The target was a DUF4351 domain-containing protein from Gammaproteobacteria, or possibly one domain of it: MSLLVVTADEGVARWAAKPIEFGDGSVFRPLVLRPSGVPLIVDEVEARAYPELAVFSAIAHGRDEDVYRAAQVARAAHSATLVLDAERGRLYFDLVLKSLSDAAQRELRAMDPAKYEYQSDLAKRYIGLGRAEGQAEGRAALLQRLLMQRFGPLPAEAVERLSTATIDELDAIGERLLSAESLEEALGPR

The starting design was a 63-residue minibinder: MEKIKVAFIQPEPDSPDDPELGQEVLKKVLEKAKSDKPYISFDIEIEKDGKTYRFPVNLLKLN

Predicted starting complex, target first:
Amino acid sequence: MSLLVVTADEGVARWAAKPIEFGDGSVFRPLVLRPSGVPLIVDEVEARAYPELAVFSAIAHGRDEDVYRAAQVARAAHSATLVLDAERGRLYFDLVLKSLSDAAQRELRAMDPAKYEYQSDLAKRYIGLGRAEGQAEGRAALLQRLLMQRFGPLPAEAVERLSTATIDELDAIGERLLSAESLEEALGPR
Amino acid sequence: MEKIKVAFIQPEPDSPDDPELGQEVLKKVLEKAKSDKPYISFDIEIEKDGKTYRFPVNLLKLN
Repeated sequence: MSLLVVTADEGVARWAAKPIEFGDGSVFRPLVLRPSGVPLIVDEVEARAYPELAVFSAIAHGRDEDVYRAAQVARAAHSATLVLDAERGRLYFDLVLKSLSDAAQRELRAMDPAKYEYQSDLAKRYIGLGRAEGQAEGRAALLQRLLMQRFGPLPAEAVERLSTATIDELDAIGERLLSAESLEEALGPR
Repeated sequence: MEKIKVAFIQPEPDSPDDPELGQEVLKKVLEKAKSDKPYISFDIEIEKDGKTYRFPVNLLKLN
């Protein structure tokens, strides 16, 4: 049996690269794929030629500071999963999505609204998704103004959190704002 | 036939970069890797200094 560890976390990569020592003196040596050792596969033709590598690339790069780059690798991995059997493809892409930051997931959806909207009656709802995104931006701006009136100037972290929040997150903040006695109580856990 | 298992490990925020804790995590992953299932998803919880640290793991069989 061989074990391959795939991770976007350099800390996990460091301790997974060490031999695993057992009490009887035996050792086991996993293989490790870390961001520095995995190519960025953003080309869909290349990704489809090597589907598992494209998936591992996207997972290893899912927390890249460059959100657009993480989304590009994820888009290539999605294309690669389509050449696999449906069950394996869905599993792989769920793992890719789980590896992405929320910002990278939003960027990925922005790159591919036509495919998502194009494949079903959701294409006609694409105008509605655009309206929902605009509603989120307007709702965030309103909440920021209300929070500032009630609690004073907001830290930059709080402003950024509002600007990147989903409609569901903004609605939850708005509900808590009704009874909150502090900014932290209104924002809730991260 | 060669058995290759792939472990996707994403620690929760605040997890320490601790080699001894990493050894324990990987030993628990290897126990789960004995499963014949093509895919399992589980959390490894480790207690250290009165705190519980959680390591979500997705483990799959690569054919």

The site centred on a target strand running from S2 to T7. On one side lay target V12, W15, A16, I20, F22 and F28, and on the other a helical surface bearing F56, I59, R88, L91, Y92, L95 and K98. The binder's first strand paired with the target strand, its helix covered the W15 side, and its other strands reached toward L91 and L95. All structures and binding outcomes described here were computed, and none was measured.

In trial 1, A7D/A33M/F55E greatly weakened predicted binding. No reliable pose emerged, so the new contacts could not be read. Binder A7 had formed backbone hydrogen bonds with target L4 and V6, while binder A33 and F55 had rested against target M1 and W15. Placing carboxylates in such nonpolar surroundings was plausibly costly.

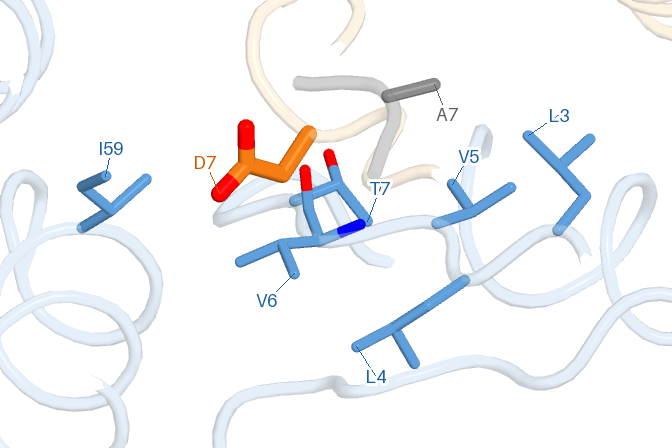
A7D, laid onto the earlier pose, beside target L3 to T7 and I59, with the old side chain in gray, the new in orange and target residues in blue. Throughout, dashed lines are the polar contacts of just the one model drawn; the description keeps to bonds found in a majority of the models.

Trial 2 grafted I9A/Q10H/Y39F onto the starting design and loosened its modelled grip. Binder I9 had contacted target V5 and V12, but alanine reached neither, and a backbone hydrogen bond to target V6 also went. Binder H10 found no stable partner, while F39 added target L95 to its contact with L91. The lost packing at position 9 seemed the likeliest cause.

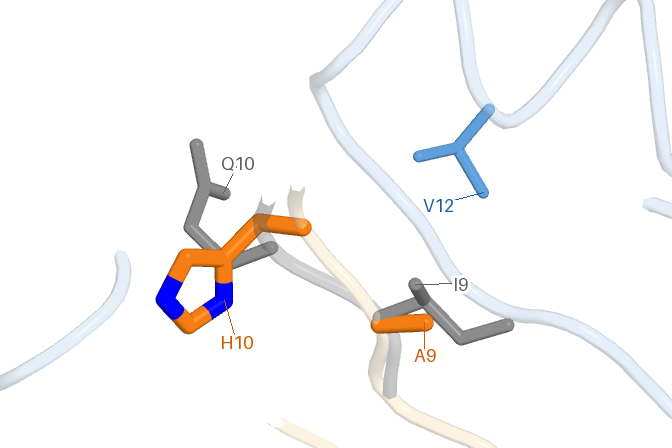
I9A and Q10H, shown with target V12.

For Q10R/L26M/L60I, in trial 3, the computed result was tighter binding. The flexible binder M26 kept leucine's contacts with target W15, A16 and I20 and extended to P30. Binder I60 touched target L91 as well as Y92, and R10 lay against target K98 despite their like charges. Broader packing may have explained the gain, although no mutation was tested alone. This variant became the working design.

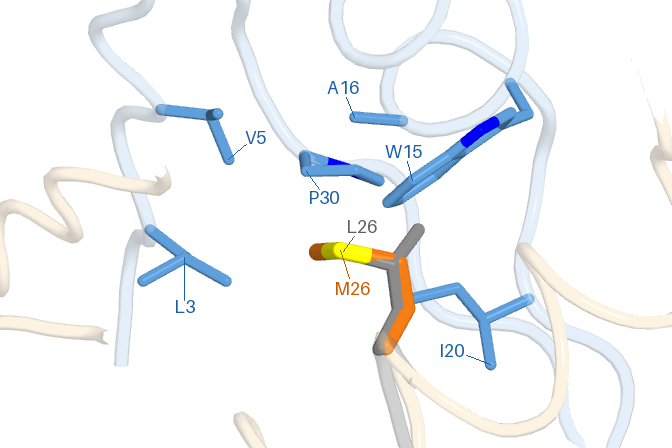
L26M among target W15, A16, I20 and P30.

With K5L/F8W/D17Y, in trial 4, the predicted hold became much weaker. Binder F8 had sat among target V6, F56, I59 and L95; tryptophan gained A60 but lost L95, suggesting that the larger ring fitted differently. Binder Y17 exchanged a salt bridge to target R14 for packing on W15, whereas L5 retained the lysine's contacts.

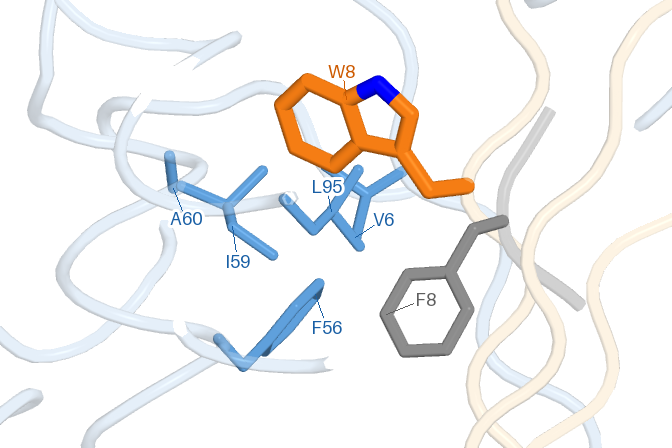
F8W with target V6, F56, I59, A60 and L95.

Adding A7V/P16K/K27E in trial 5 reduced the working design's expected affinity. Binder V7 kept the strand pairing and newly touched target L3 and V5, but its neighbours F8 and I9 lost target F56 and V5 respectively, as though the branched side chain had displaced the strand. Binder E27 lost its hydrogen bond to the backbone of target E21 and only grazed I20. A new salt bridge from binder K16 to target D9 evidently did not compensate.

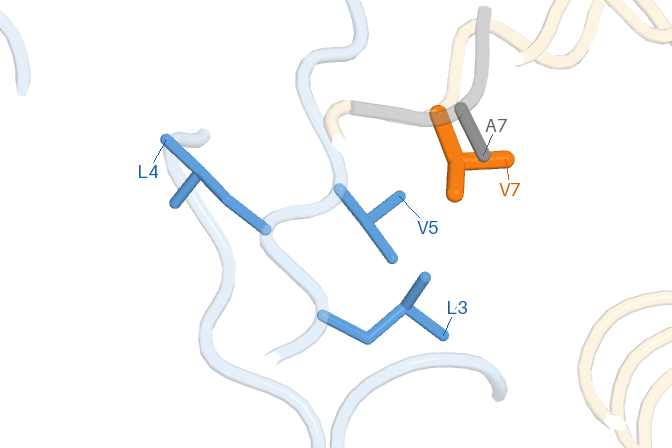
A7V beside target L3, L4 and V5.

Trial 6, A7S/D14F/P16K, gave far weaker computed binding. Binder S7 preserved the backbone hydrogen bonds, yet F8 and I9 again lost target F56 and V5. Since serine is small, bulk alone could not explain this; its hydroxyl may have suited the nonpolar strand poorly, and P16K was also common to both trials. Binder F14 removed a charge repulsion with target D9 but made no lasting contact, and K16 merely brushed target W15.

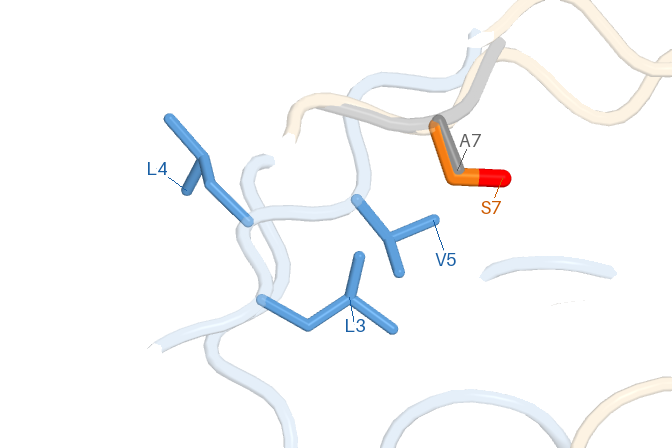
A7S beside target L3, L4 and V5.

Once N58D/L59I/K61E was introduced in trial 7, the modelled hold tightened. Binder D58 stayed against target L95, as asparagine had, and added a salt bridge to target K98. Binder I59 had no stable contact and E61 only skimmed target Y92, so the charge pair at the edge of the hydrophobic surface was the most plausible contributor. All three mutations were carried forward.

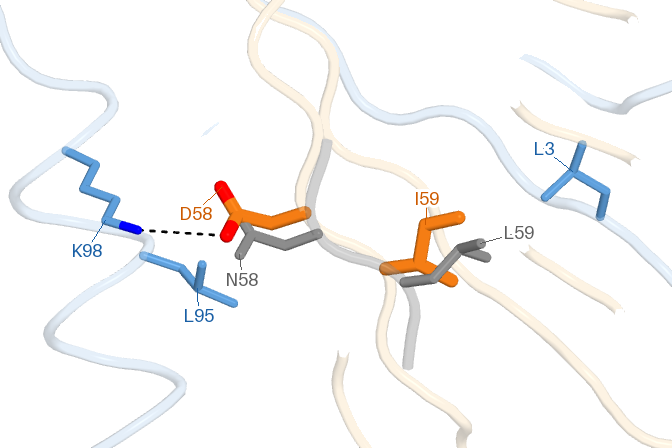
N58D and L59I with target L3, L95 and K98.

Placing K5L/K27E/E61D on the new working design in trial 8 loosened its predicted grip. Binder L5 kept the contacts with target M1, S2 and L4, and D61 remained peripheral. Binder E27, however, lost both target I20 and the E21 backbone, while binder Q23 and L30 lost target P19 and F22. Lysine can lay its long chain on I20 and donate a hydrogen bond, whereas glutamate is shorter and may have been repelled by target E21.

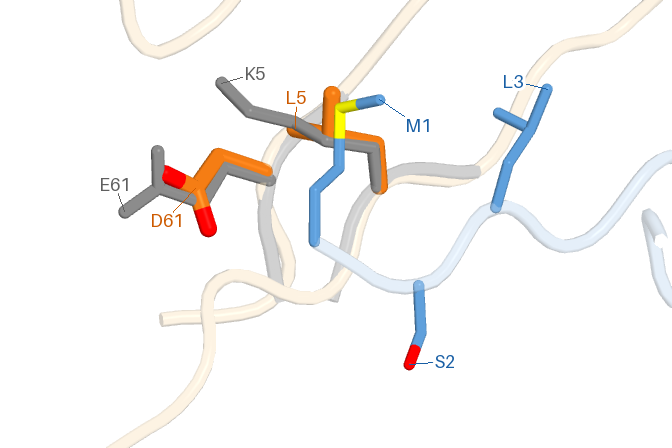
K5L and E61D, shown with target M1, S2 and L3.

The calculation for E2Q/F8L/Q23E, in trial 9, indicated weaker binding. Binder L8 still touched target V6, I59 and L95 but no longer F56, consistent with a pocket suited to phenylalanine. Binder E23 lost glutamine's hydrogen bond to the target P19 backbone, which a carboxylate cannot donate. Binder Q2 kept a hydrogen bond to target S2 but left M1.

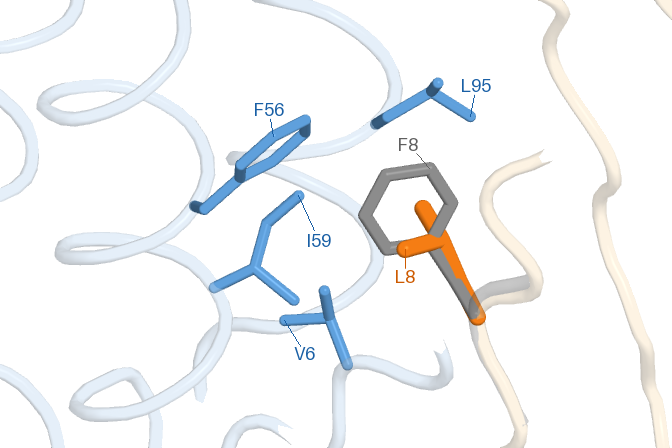
F8L among target V6, F56, I59 and L95.

In the presence of A7R/F55W/L62E, in trial 10, predicted binding fell sharply. Binder R7 maintained the pairing and touched target V5, but binder V6 lost target L4 and binder F8 lost target F56, suggesting a disturbed strand. Binder E62 also gave up packing on F56, hydrogen-bonding to target Y92 instead. Binder W55 remained on target W15.

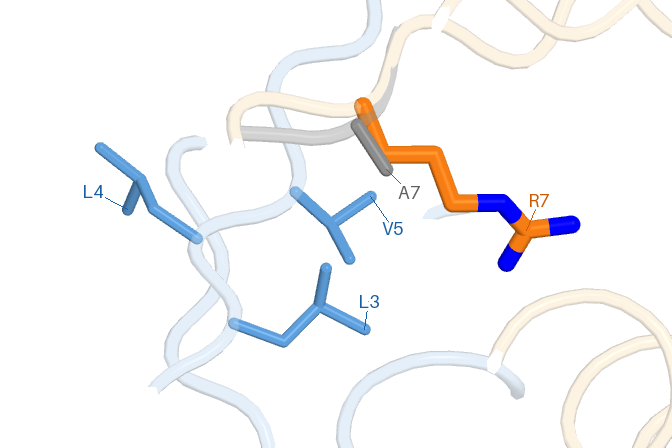
A7R beside target L3, L4 and V5.

Trial 11 grafted on M1S/I4L/P38E and improved the modelled grip. Binder P38 had lacked a stable contact, whereas glutamate formed a salt bridge with target R88. Binder L4 settled against target S2, which isoleucine had scarcely reached, and position 1 remained unengaged. Further away, binder S15 and P16 gained hydrogen bonds to target D9 and W15, while binder D17 lost target R14. The R88 pair was an attractive but unproven explanation, and this variant became the working design.

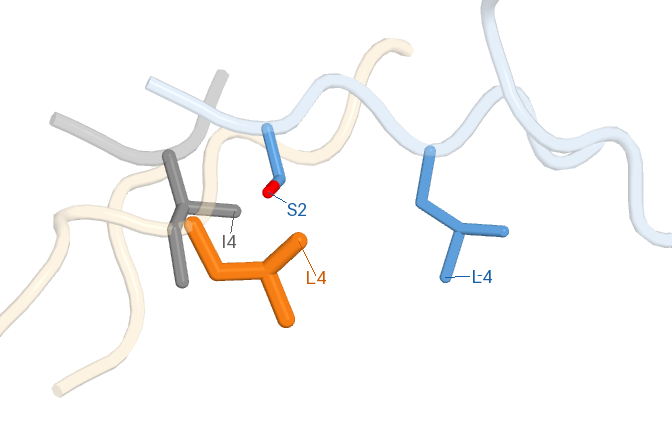
I4L beside target S2 and L4.

Much weaker binding was computed for V6P/A33V/F55Y in trial 12. Binder P6 kept target F56 but lost target L4, and the adjacent binder K5 lost target M1. Proline lacks an amide hydrogen and constrains the backbone, so it probably fitted poorly within the pairing strand. Binder V33 and Y55 retained target M1 and W15, offering no clear explanation of their own.

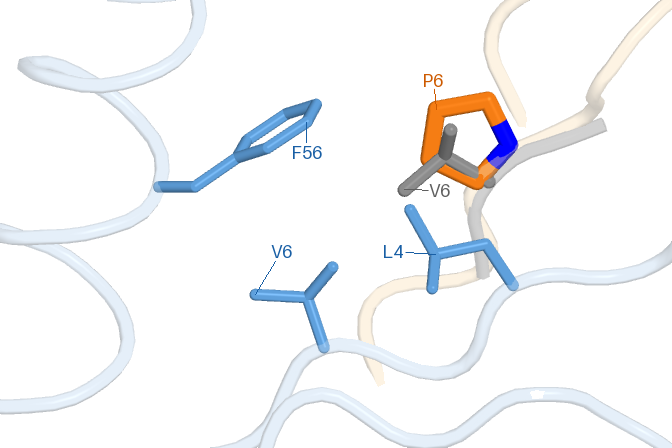
V6P with target L4, V6 and F56.

With A7W/I9L/Q23Y present, in trial 13, the expected hold loosened greatly. Binder W7 reached target V5 and A16, while L9 kept target V12 but lost V5 and the backbone hydrogen bond to T7. The indole may have intruded on space that isoleucine had used. Binder Y23 gained packing on target I20 but lost its hydrogen bond to P19.

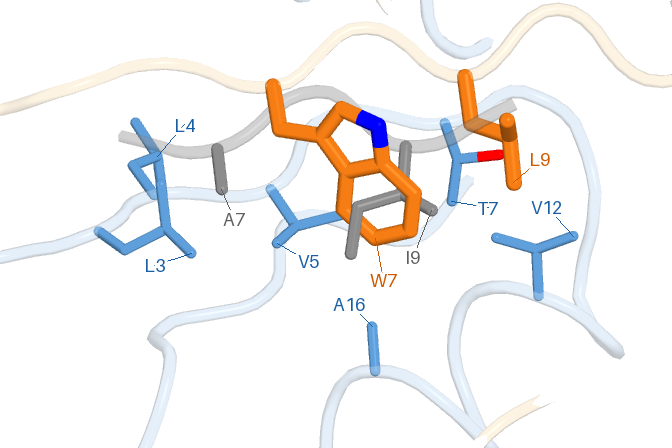
A7W and I9L with target L3, L4, V5, T7, V12 and A16.

Introducing L4P/M26T/F55V in trial 14 severely weakened the predicted grip. Binder T26 retained only target I20, abandoning W15, A16 and P30, and V55 no longer reached W15. The shorter side chains thus appeared to strip cover from the target's tryptophan. Binder P4 probably frayed the strand too, since binder K3 lost its backbone pairing with target S2.

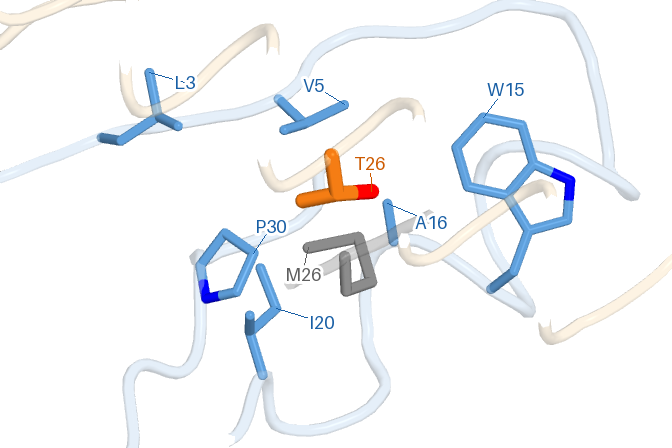
M26T among target W15, A16, I20 and P30.

For P11N/S15N/I60G, in trial 15, computed binding was weaker. Binder N11 kept proline's contacts with target D9 and V12 and added a hydrogen bond to D9, but binder N15 lost serine's contacts with D9 and G11. Binder G60 had no side chain to place on target Y92, and the nearby D58 lost its salt bridge to target K98, perhaps because glycine made that strand more flexible.

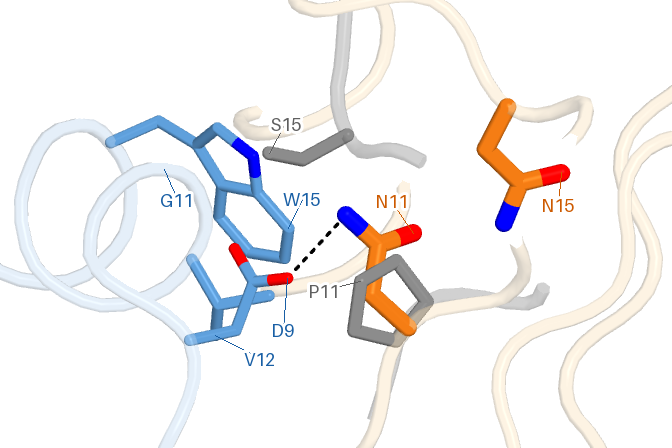
P11N and S15N with target D9, G11, V12 and W15.

Under V6F/I9V/E38L, in trial 16, the modelled hold was far looser. Binder F6 left target L4 and spread onto target V6, I59 and L95, while binder F8 lost L95, suggesting that the rings competed for one pocket. Binder V9, like alanine and leucine before it, missed target V5. Binder L38 touched target R88 and L91 but could not form the salt bridge.

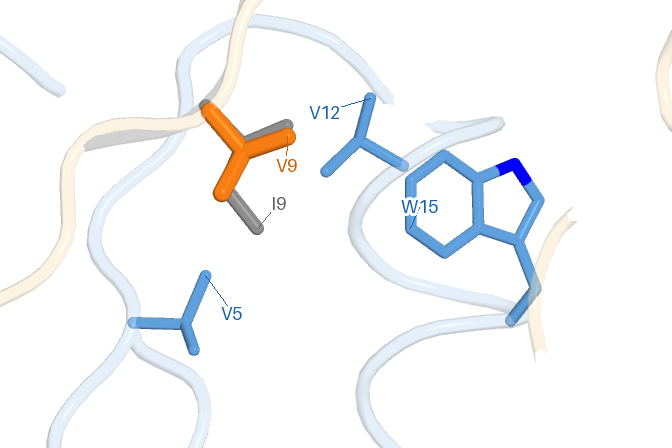
I9V with target V5, V12 and W15.

The best design overall was that of trial 11, carrying M1S/I4L/Q10R/L26M/P38E/N58D/L59I/L60I/K61E. It had a confidently modelled interface and was predicted to bind far better than the starting design. Its sequence was: SEKLKVAFIRPEPDSPDDPELGQEVMKKVLEKAKSDKEYISFDIEIEKDGKTYRFPVDIIELN

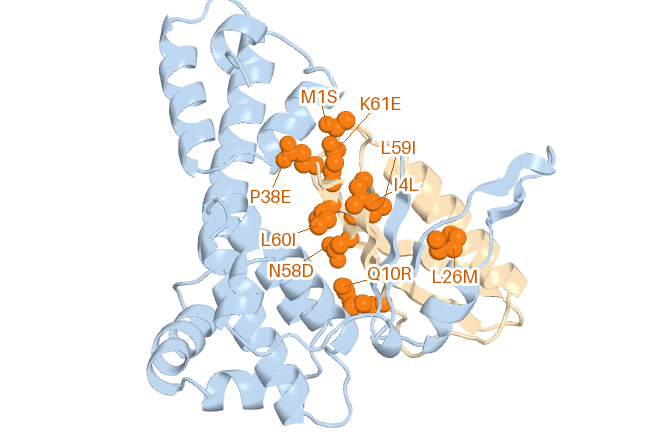
The final complex, with the target in pale blue, the binder in pale orange and side chains that differ from the start as orange spheres.

Because mutations were tested in groups, preferences at single positions remained inferences. The predictions favored an undisturbed binder strand paired with target S2, L4 and V6, carrying a compact valine at binder position 6 and alanine at 7. They favored phenylalanine at 8, against target F56, I59 and L95, and isoleucine at 9, spanning target V5 and V12. On the W15 side, they favored a long hydrophobic residue such as methionine at binder position 26 and phenylalanine at 55, with the hydrogen-bond donors Q23 and K27 facing the target backbone at P19 and E21. On the other side, they favored aliphatic residues at binder positions 60 and 62 against target Y92 and F56, and acids at 38 and 58 opposite target R88 and K98.

The predictions disfavored variants with proline within the pairing strand, any tested replacement of binder A7, F8, I9 or F55, acids at 23 or 27, or shortened side chains at 26 or 60. The designs that advanced had kept the central strand contacts while extending the packing or adding complementary charges around them.